# A helical minibinder on a DUF423 protein

Let's begin with the surface the binder covered. It belonged to a DUF423-domain-containing protein from the fungal group leotiomyceta, and it was a stretch of helices rich in alanine, leucine, phenylalanine and threonine, with positively charged side chains toward either end. Across it lay a 65-residue minibinder, two helices joined by a loop.

The target sequence: MATDETSPLLPNVESEEPARNQNTMSGTLFWRTGAVFGAAAVGLGAFGAHGLKKRISDPNKLANWSTAAQYQLIHSVALLVASNNPVAGTLFTAGMTMFSGSLYALTLDTERFRFLGPVTPLGGLCLMAGWLALAFGKRGAGLRWPRT

The starting binder: SEEEKAELRFVISILKINKSMMEEALKILEEDGDPDDADQIIMLKIIIKFFDKEIAQLEKALANA

Computed backbone of the complex, before any changes:
Amino acid sequence: MATDETSPLLPNVESEEPARNQNTMSGTLFWRTGAVFGAAAVGLGAFGAHGLKKRISDPNKLANWSTAAQYQLIHSVALLVASNNPVAGTLFTAGMTMFSGSLYALTLDTERFRFLGPVTPLGGLCLMAGWLALAFGKRGAGLRWPRT
Amino acid sequence: SEEEKAELRFVISILKINKSMMEEALKILEEDGDPDDADQIIMLKIIIKFFDKEIAQLEKALANA
Repeated sequence: MATDETSPLLPNVESEEPARNQNTMSGTLFWRTGAVFGAAAVGLGAFGAHGLKKRISDPNKLANWSTAAQYQLIHSVALLVASNNPVAGTLFTAGMTMFSGSLYALTLDTERFRFLGPVTPLGGLCLMAGWLALAFGKRGAGLRWPRT
Repeated sequence: SEEEKAELRFVISILKINKSMMEEALKILEEDGDPDDADQIIMLKIIIKFFDKEIAQLEKALANA
């Protein structure tokens, strides 16, 4: 009869990796957060390219808005990658909001939101710390973490 | 667990902040009344509803944690 490749069954280990990802509370949380923030970055980026230009003519402010949306999108993807690294995930989530959120607000009304000026570079440091946590955290050592 | 509760509270707060930024963008588009912005308005409304749904799911998870 047919020897079939369903022998693969084997590898029904397929469920191993994805199921483990799906079962991790922090992984599921940061995965969905990254996806939702990515959608927001697309929407806010489109607003910056079209609707916002009707209110803001300063090319530097429009460029800052575009940078904020691009950073949010890039680090949303980074958050998907870091979904099983809660330190990096937290740093990316906080950093995106501080960096991109402050730039959005400062672009809309620089005088009203001037107090957010220092928040932007702090958000950038937070994003940088997130990349370092990803590189050197419990995944970066290349060791398997004992379950405890 | 307390660690999971802390992560949920943190992410819920961050989602609410991002939702507020999209609501401000939507407000600006609606105030300008430019018919060329209709697709952007629809897109933002859809994304905001996804944020509302995600926030509600996470608040339910927090209550059950």

All structures and binding changes here were computed, and none was checked by experiment. At each step, a script mutated the best design so far, which I'll call the reference.

## The two helices and the surface beneath them

The first step combined V11N, N18S and D32N in helix 1. Binder Val11 had rested on target Leu29 and Thr33. Binder Asn18 had touched target Phe37 and hydrogen-bonded to Gln72 and Thr97, while binder Asp32 had a salt bridge to target Arg55. The prediction flagged the variant as probably far looser than the reference. No reliable bound structure emerged, so I can only suggest that losing nonpolar surface, polar reach and a charge together cost too much.

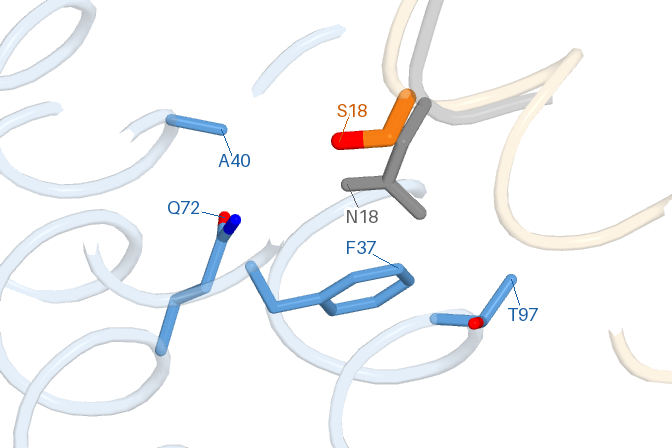
N18S near target Phe37, Gln72 and Thr97, with the old side chain gray, the new one orange and target residues blue. Only one of the repeated predictions is pictured each time, with dashes for its possible hydrogen bonds; the text goes by what most predictions agree on, which may be fewer bonds.

Next came E7Y, I14W and M22W. Binder Glu7 had hydrogen-bonded to target Ser26, Ile14 had lain against target Phe37, Thr93 and Thr97, and Met22 against target Ala40 and Leu44. Looking at this trio, the predicted verdict was strongly unfavorable. The binder could not be placed with confidence, perhaps because three large aromatic side chains overfilled a close-fitting interface.

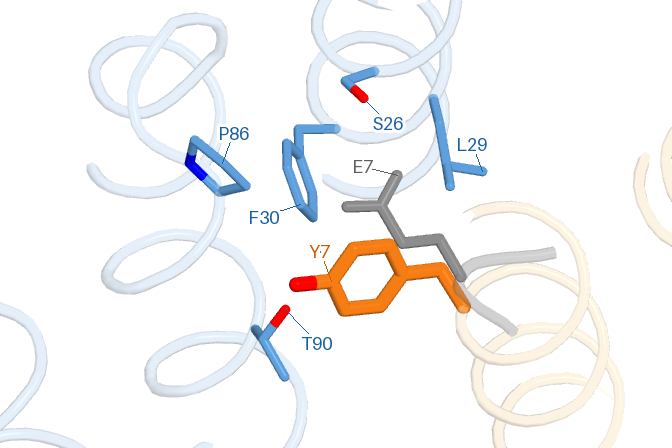
E7Y beside target Ser26, Leu29 and Phe30.

Over on helix 2, I47K replaced an isoleucine that sat on target Ala39. The predicted effect was weaker binding. The bound arrangement was uncertain, but burying a lysine against nonpolar surface would strip water from its charge with little in return.

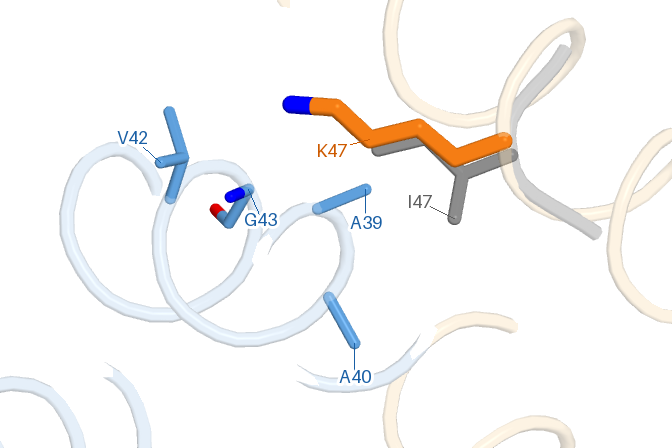
I47K with target Ala39, Ala40, Val42 and Gly43.

Further along, E54M changed a glutamate that had leaned on target Arg32 and formed a salt bridge with it. Predicted affinity showed a large improvement, and this variant became the reference. Binder Met54 still touched target Arg32 and added Thr33 and Val36, although binder Gln40 eased away from target His50. My reading is that nonpolar packing was worth more here than the salt bridge, as often happens when water competes for the charges.

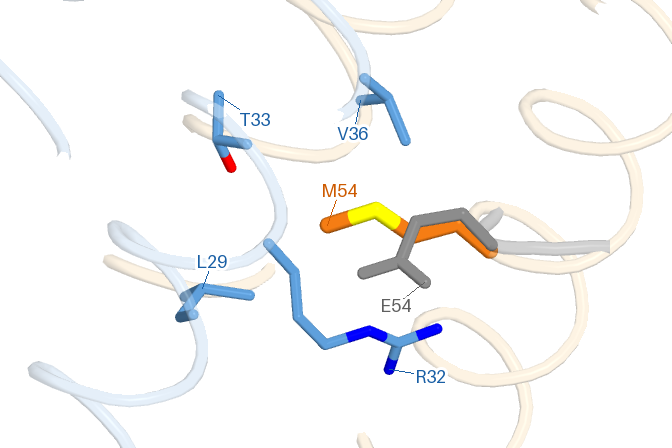
E54M among target Leu29, Arg32, Thr33 and Val36.

M22R and L44Q then altered both helices, where binder Met22 had covered target Ala40 and Leu44, and the binder's own Leu44 had covered target Gly43. The model predicted severely impaired binding. It gave no trustworthy pose; presumably charged and polar groups were poor partners for this greasy central patch.

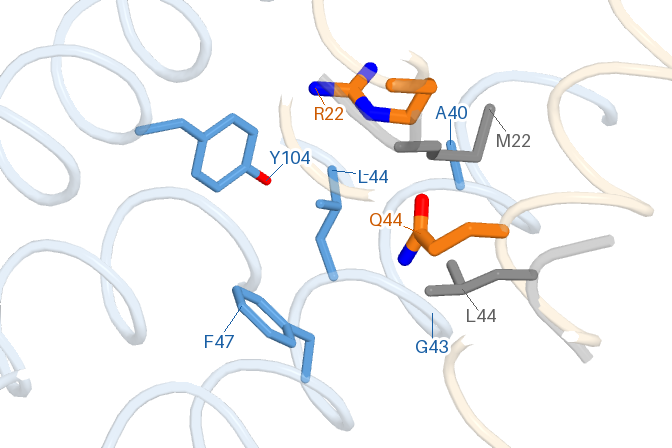
M22R and L44Q around target Ala40, Gly43, Leu44 and Phe47.

The next step brought D32Q, I47L and M54Y. Binder Asp32 had paired with target Arg55, Ile47 had touched target Ala39 and Ala40, and Met54 had spanned target Arg32, Thr33 and Val36. The predicted grip neither tightened nor loosened appreciably, so the reference stayed. Binder Gln32 hydrogen-bonded to the backbone of target Gly51, and Leu47 kept only target Ala39. Binder Tyr54 lay against target Arg32 and Val36, with hydrogen bonds to Thr33 and the Leu29 backbone. Each change may have been tolerated, or gains may have offset losses.

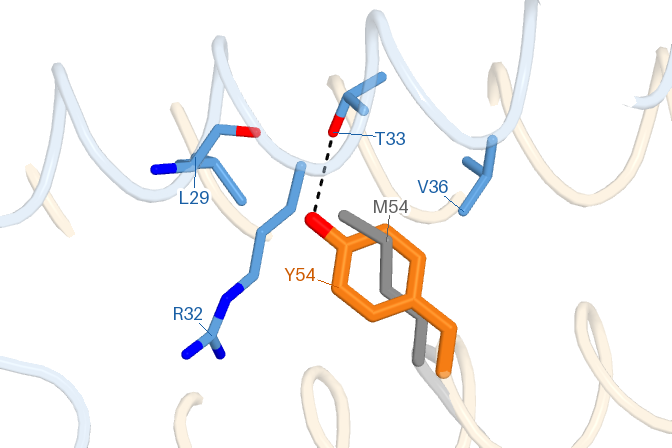
M54Y with target Leu29, Arg32, Thr33 and Val36.

## Around the loop and along helix 1

Now consider I28T, L29A and L44F. Binder Ile28 and Leu29 had both contacted target Phe47, with Ile28 also reaching target Arg55, and binder Leu44 had sat on target Gly43. The prediction flagged this set as probably looser than the reference. The smaller residues kept those partners, Thr28 added target Leu108, and binder Phe44 spread onto target Leu44 and Phe47. Elsewhere, binder Ile47 lost target Ala39. Having more neighbors need not mean fitting better, though the contacts did not single out a cause.

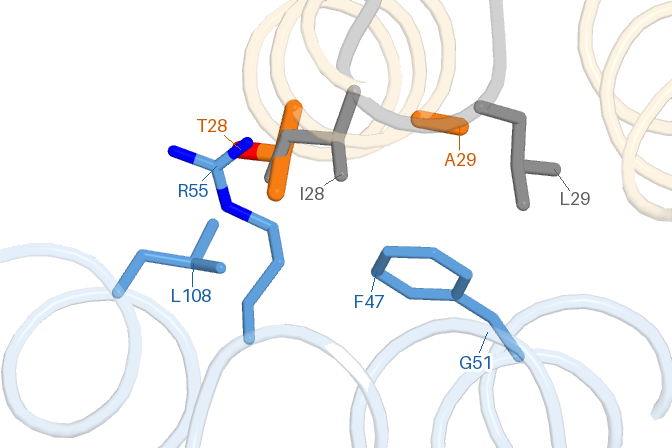
I28T and L29A near target Phe47, Gly51, Arg55 and Leu108.

I17V shortened a binder side chain resting on target Thr97. Here the computed verdict was neutral, and the mutation was not kept. Valine reached the same threonine, suggesting that the extra carbon contributed little.

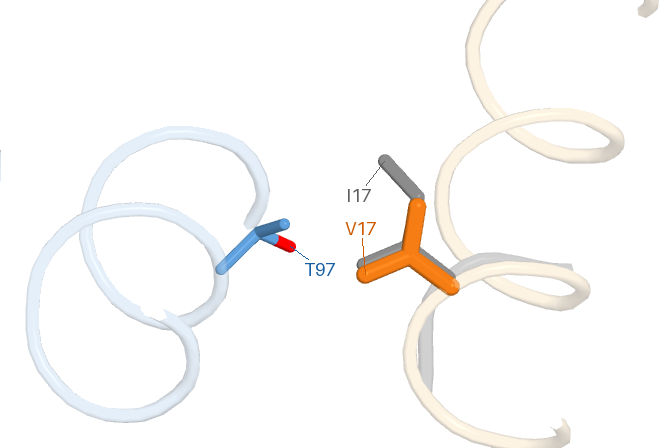
I17V beside target Thr97.

In the loop, D34N replaced an aspartate that lay against target Lys54 in a salt bridge. The expected effect was that binding weakened. Asparagine only grazed the lysine. Since the old and new side chains were nearly the same size, the charge was probably what mattered.

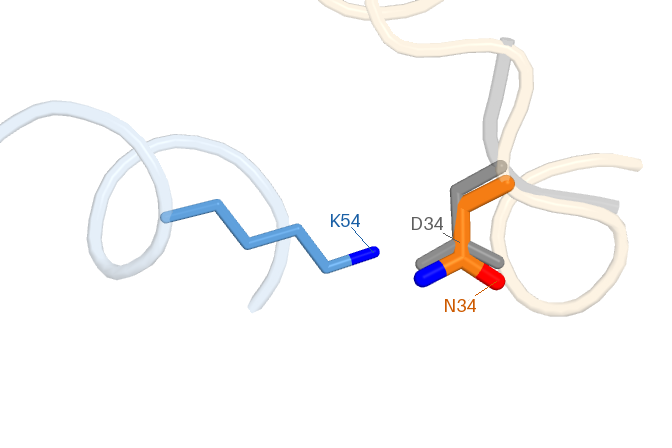
D34N beside target Lys54.

Just past the loop, Q40D changed a glutamine that had only brushed target Ala46, Phe47, His50 and Gly51. Predicted affinity declined from the reference. Binder Asp40 hydrogen-bonded to target His50 and the Gly51 backbone, but binder Ile28 lost target Phe47, and binder Glu31 lost its salt bridge to target Arg55. Those more distant losses may have outweighed the local gain.

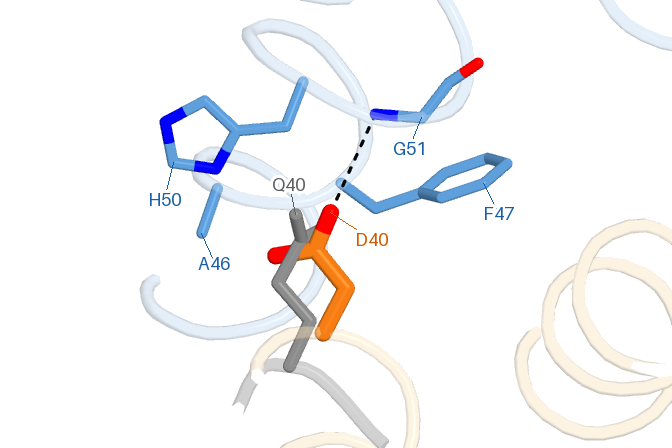
Q40D with target Ala46, Phe47, His50 and Gly51.

## The helix ends and the central patch

E4L and M54S came together. Binder Glu4 had touched target Met25, and Met54 had covered target Arg32, Thr33 and Val36. The computed output was greatly impaired binding. Binder Leu4 still met target Met25, whereas Ser54 scarcely reached target Val36. Lost packing at position 54 was the likelier cause, consistent with E54M, though this pair did not separate the two mutations.

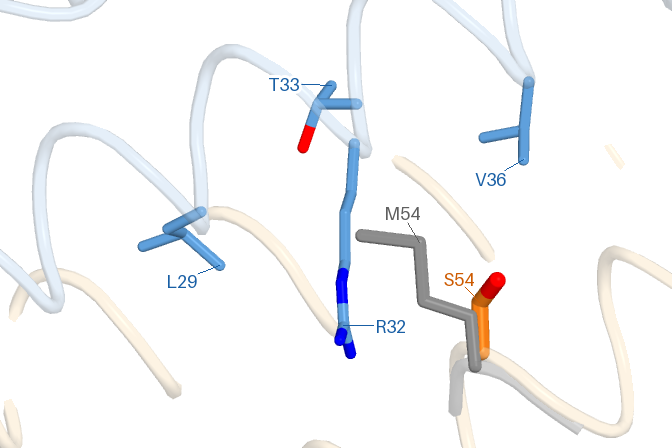
M54S near target Arg32, Thr33 and Val36.

Then came M22L and F50A. Binder Met22 had rested on target Ala40 and Leu44, while binder Phe50 had no lasting contact with the target. The modelled grip tightened, and both mutations entered the reference. Leu22 kept the same partners, Ala50 stayed out of contact, and binder Met21 gained target Leu108. Binder Asn18 also switched its hydrogen bond from target Gln72 to Thr97. Leucine may have filled the site with less flexibility to give up, but F50A could have contributed too.

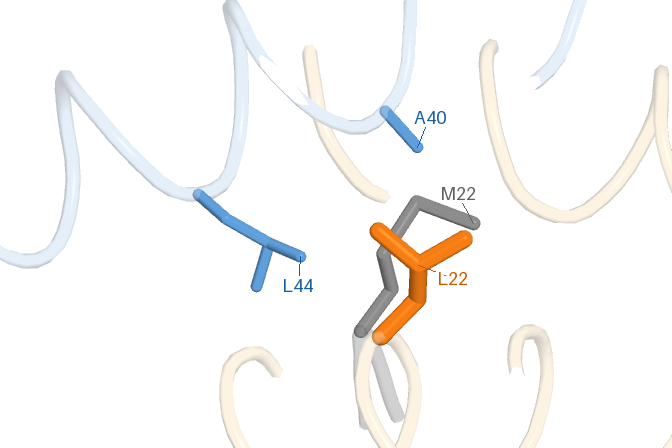
M22L against target Ala40 and Leu44.

Q40D appeared again, now with L58T and A61E. Binder Gln40 had skimmed the region around target His50, Leu58 had contacted target Leu29, and Ala61 had no regular partner. The prediction flagged this combination as probably tighter, and it became the reference. Binder Asp40 hydrogen-bonded to target His50, Thr58 kept only a light touch on target Leu29, and Glu61 formed a salt bridge with target Arg32. Since Q40D alone had fared worse earlier, that bridge is a tempting explanation, but it was never tested separately.

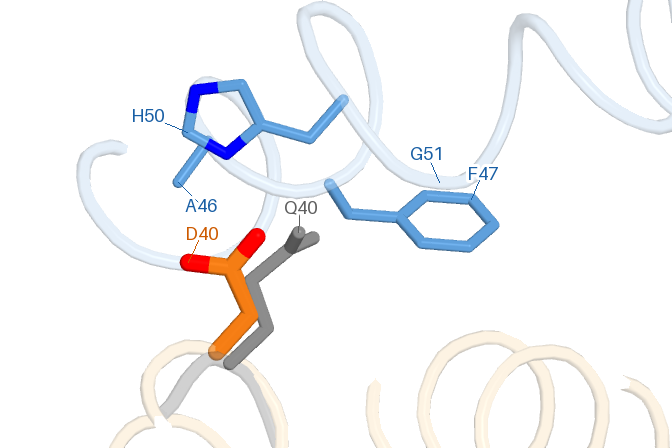
Q40D near target Phe47, His50 and Gly51.

## The region around target Phe47

I28E changed the binder isoleucine lying across target Phe47 and Arg55. For this mutation, the predicted verdict was strongly unfavorable. Glutamate left the aromatic ring and hardly met target Arg55 or Leu108, and binder Glu31 lost its bridge to that arginine. A new salt bridge between binder Glu24 and target Arg112 apparently could not compensate. Even beside a positive charge, position 28 seemed to need nonpolar bulk.

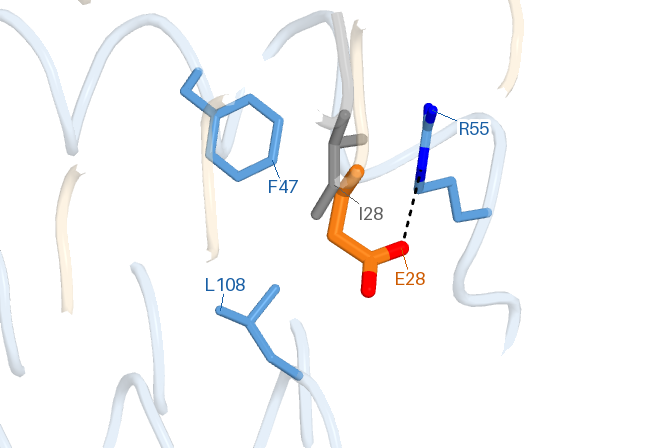
I28E with target Phe47, Arg55 and Leu108.

A25Q, D37N and D40E followed. Binder Ala25 had sat against target Phe47, Asp37 had paired with target Lys54, and Asp40 had hydrogen-bonded to target His50. The predicted effect was much weaker binding. Binder Gln25 contacted target Leu44 and Phe47, Asn37 lost the salt bridge, and Glu40 touched target Ala46 and His50 without the hydrogen bond. Binder Met21 and Glu31 lost contacts as well. Crowding and missing polar interactions may both have played a part.

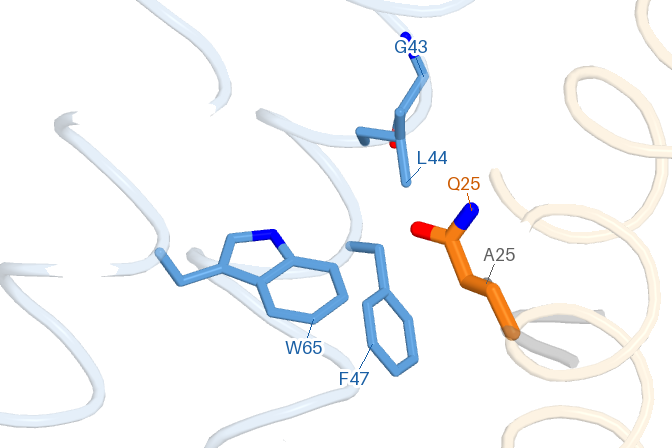
A25Q among target Gly43, Leu44, Phe47 and Trp65.

## The region around target Phe37

Next were L22R and F51R. Binder Leu22 had covered target Ala40 and Leu44, and Phe51 had covered target Val36, Phe37 and Ala40. The model predicted sharply impaired binding. There was no dependable complex to inspect, but two charges in the nonpolar center were a plausible cause, echoing the earlier variant with arginine at position 22.

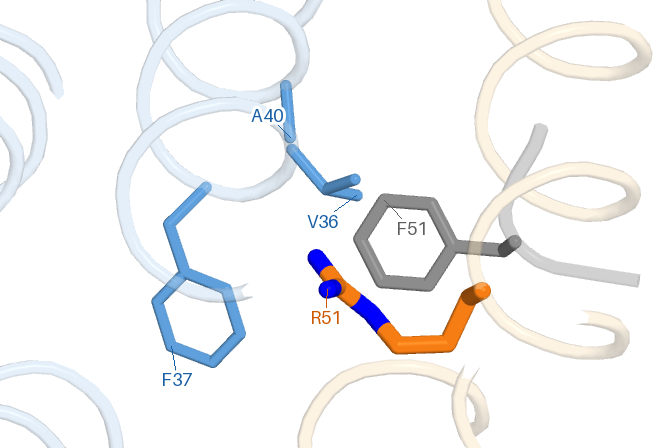
F51R near target Val36, Phe37 and Ala40.

I14A and L15V trimmed two neighbors. Binder Ile14 had pressed on target Phe37, Thr93 and Thr97, while Leu15 by now only grazed target Val36 and Phe37. Predicted affinity improved, making this the new reference. Ala14 made little contact, but Val15 settled onto target Phe37. Binder Ile17 met target Thr97, Glu24 met target Leu108, and Asn18 moved its hydrogen bond back to target Gln72, while binder Met21 and Met43 gave up some packing. Smaller side chains may have let the helix seat more comfortably.

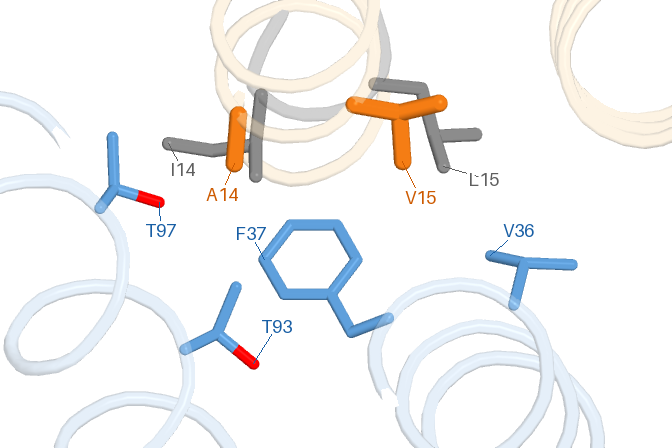
I14A and L15V with target Val36, Phe37, Thr93 and Thr97.

Another step combined F10A, V11Q and V15L. Binder Phe10 had lain over target Thr90, Thr93 and Ala94, Val11 on target Leu29, and Val15 on target Phe37. The predicted grip loosened, and the reference stood. Binder Gln11 gained hydrogen bonds to target Thr33 and Thr93, and Leu15 kept target Phe37, but Ala10 had no stable contact and binder Met54 lost target Val36. The new hydrogen bonds perhaps could not replace the aromatic packing.

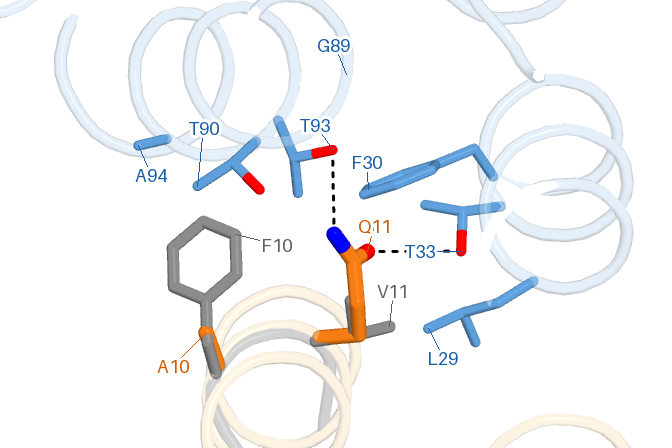
V11Q and F10A near target Leu29, Thr33, Thr90, Thr93 and Ala94.

## The whole interface

The best design overall carried I14A, L15V, M22L, Q40D, F50A, E54M, L58T and A61E. It was predicted to bind far better than the start, with a confidently modelled interface.

Its sequence: SEEEKAELRFVISAVKINKSMLEEALKILEEDGDPDDADDIIMLKIIIKAFDKMIAQTEKELANA

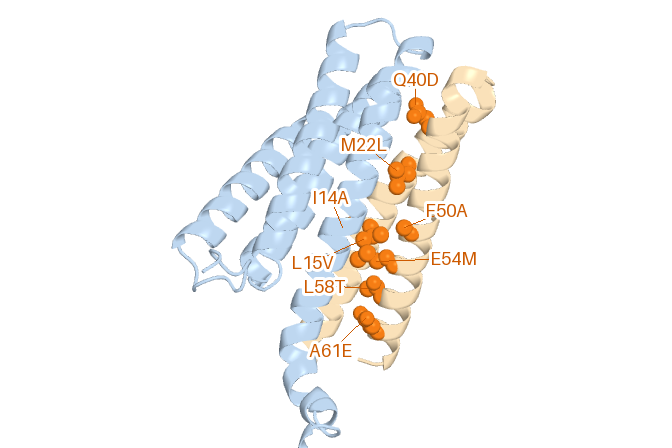
The final complex, with the target pale blue, the binder pale orange and side chains that differ from the start as orange spheres.

So what did this target want? The predictions favored a nonpolar center, with binder Leu22, Ile47 and Phe51 around target Ala40, binder Ile28 on target Phe47, and a long, largely nonpolar side chain at binder position 54, where methionine gave the clearest single gain. On evidence from combined mutations only, they also favored an aromatic ring at binder position 10, small side chains at 14, 15 and 25, and keeping Asn18 within reach of target Gln72 or Thr97.

At the edges, the favored design set acids against the target's bases: binder Asp34 and Asp37 at target Lys54, Glu31 and Asp32 at target Arg55, and Glu61 at target Arg32. Of these, only Asp34 was tested alone, and Asp32 appeared replaceable. The predictions argued against neutralizing the loop, against charges at binder positions 22, 28, 47 and 51, and against adding several bulky aromatics to helix 1 at once. They did not reliably reward a new hydrogen bond or salt bridge when packing was lost along the way.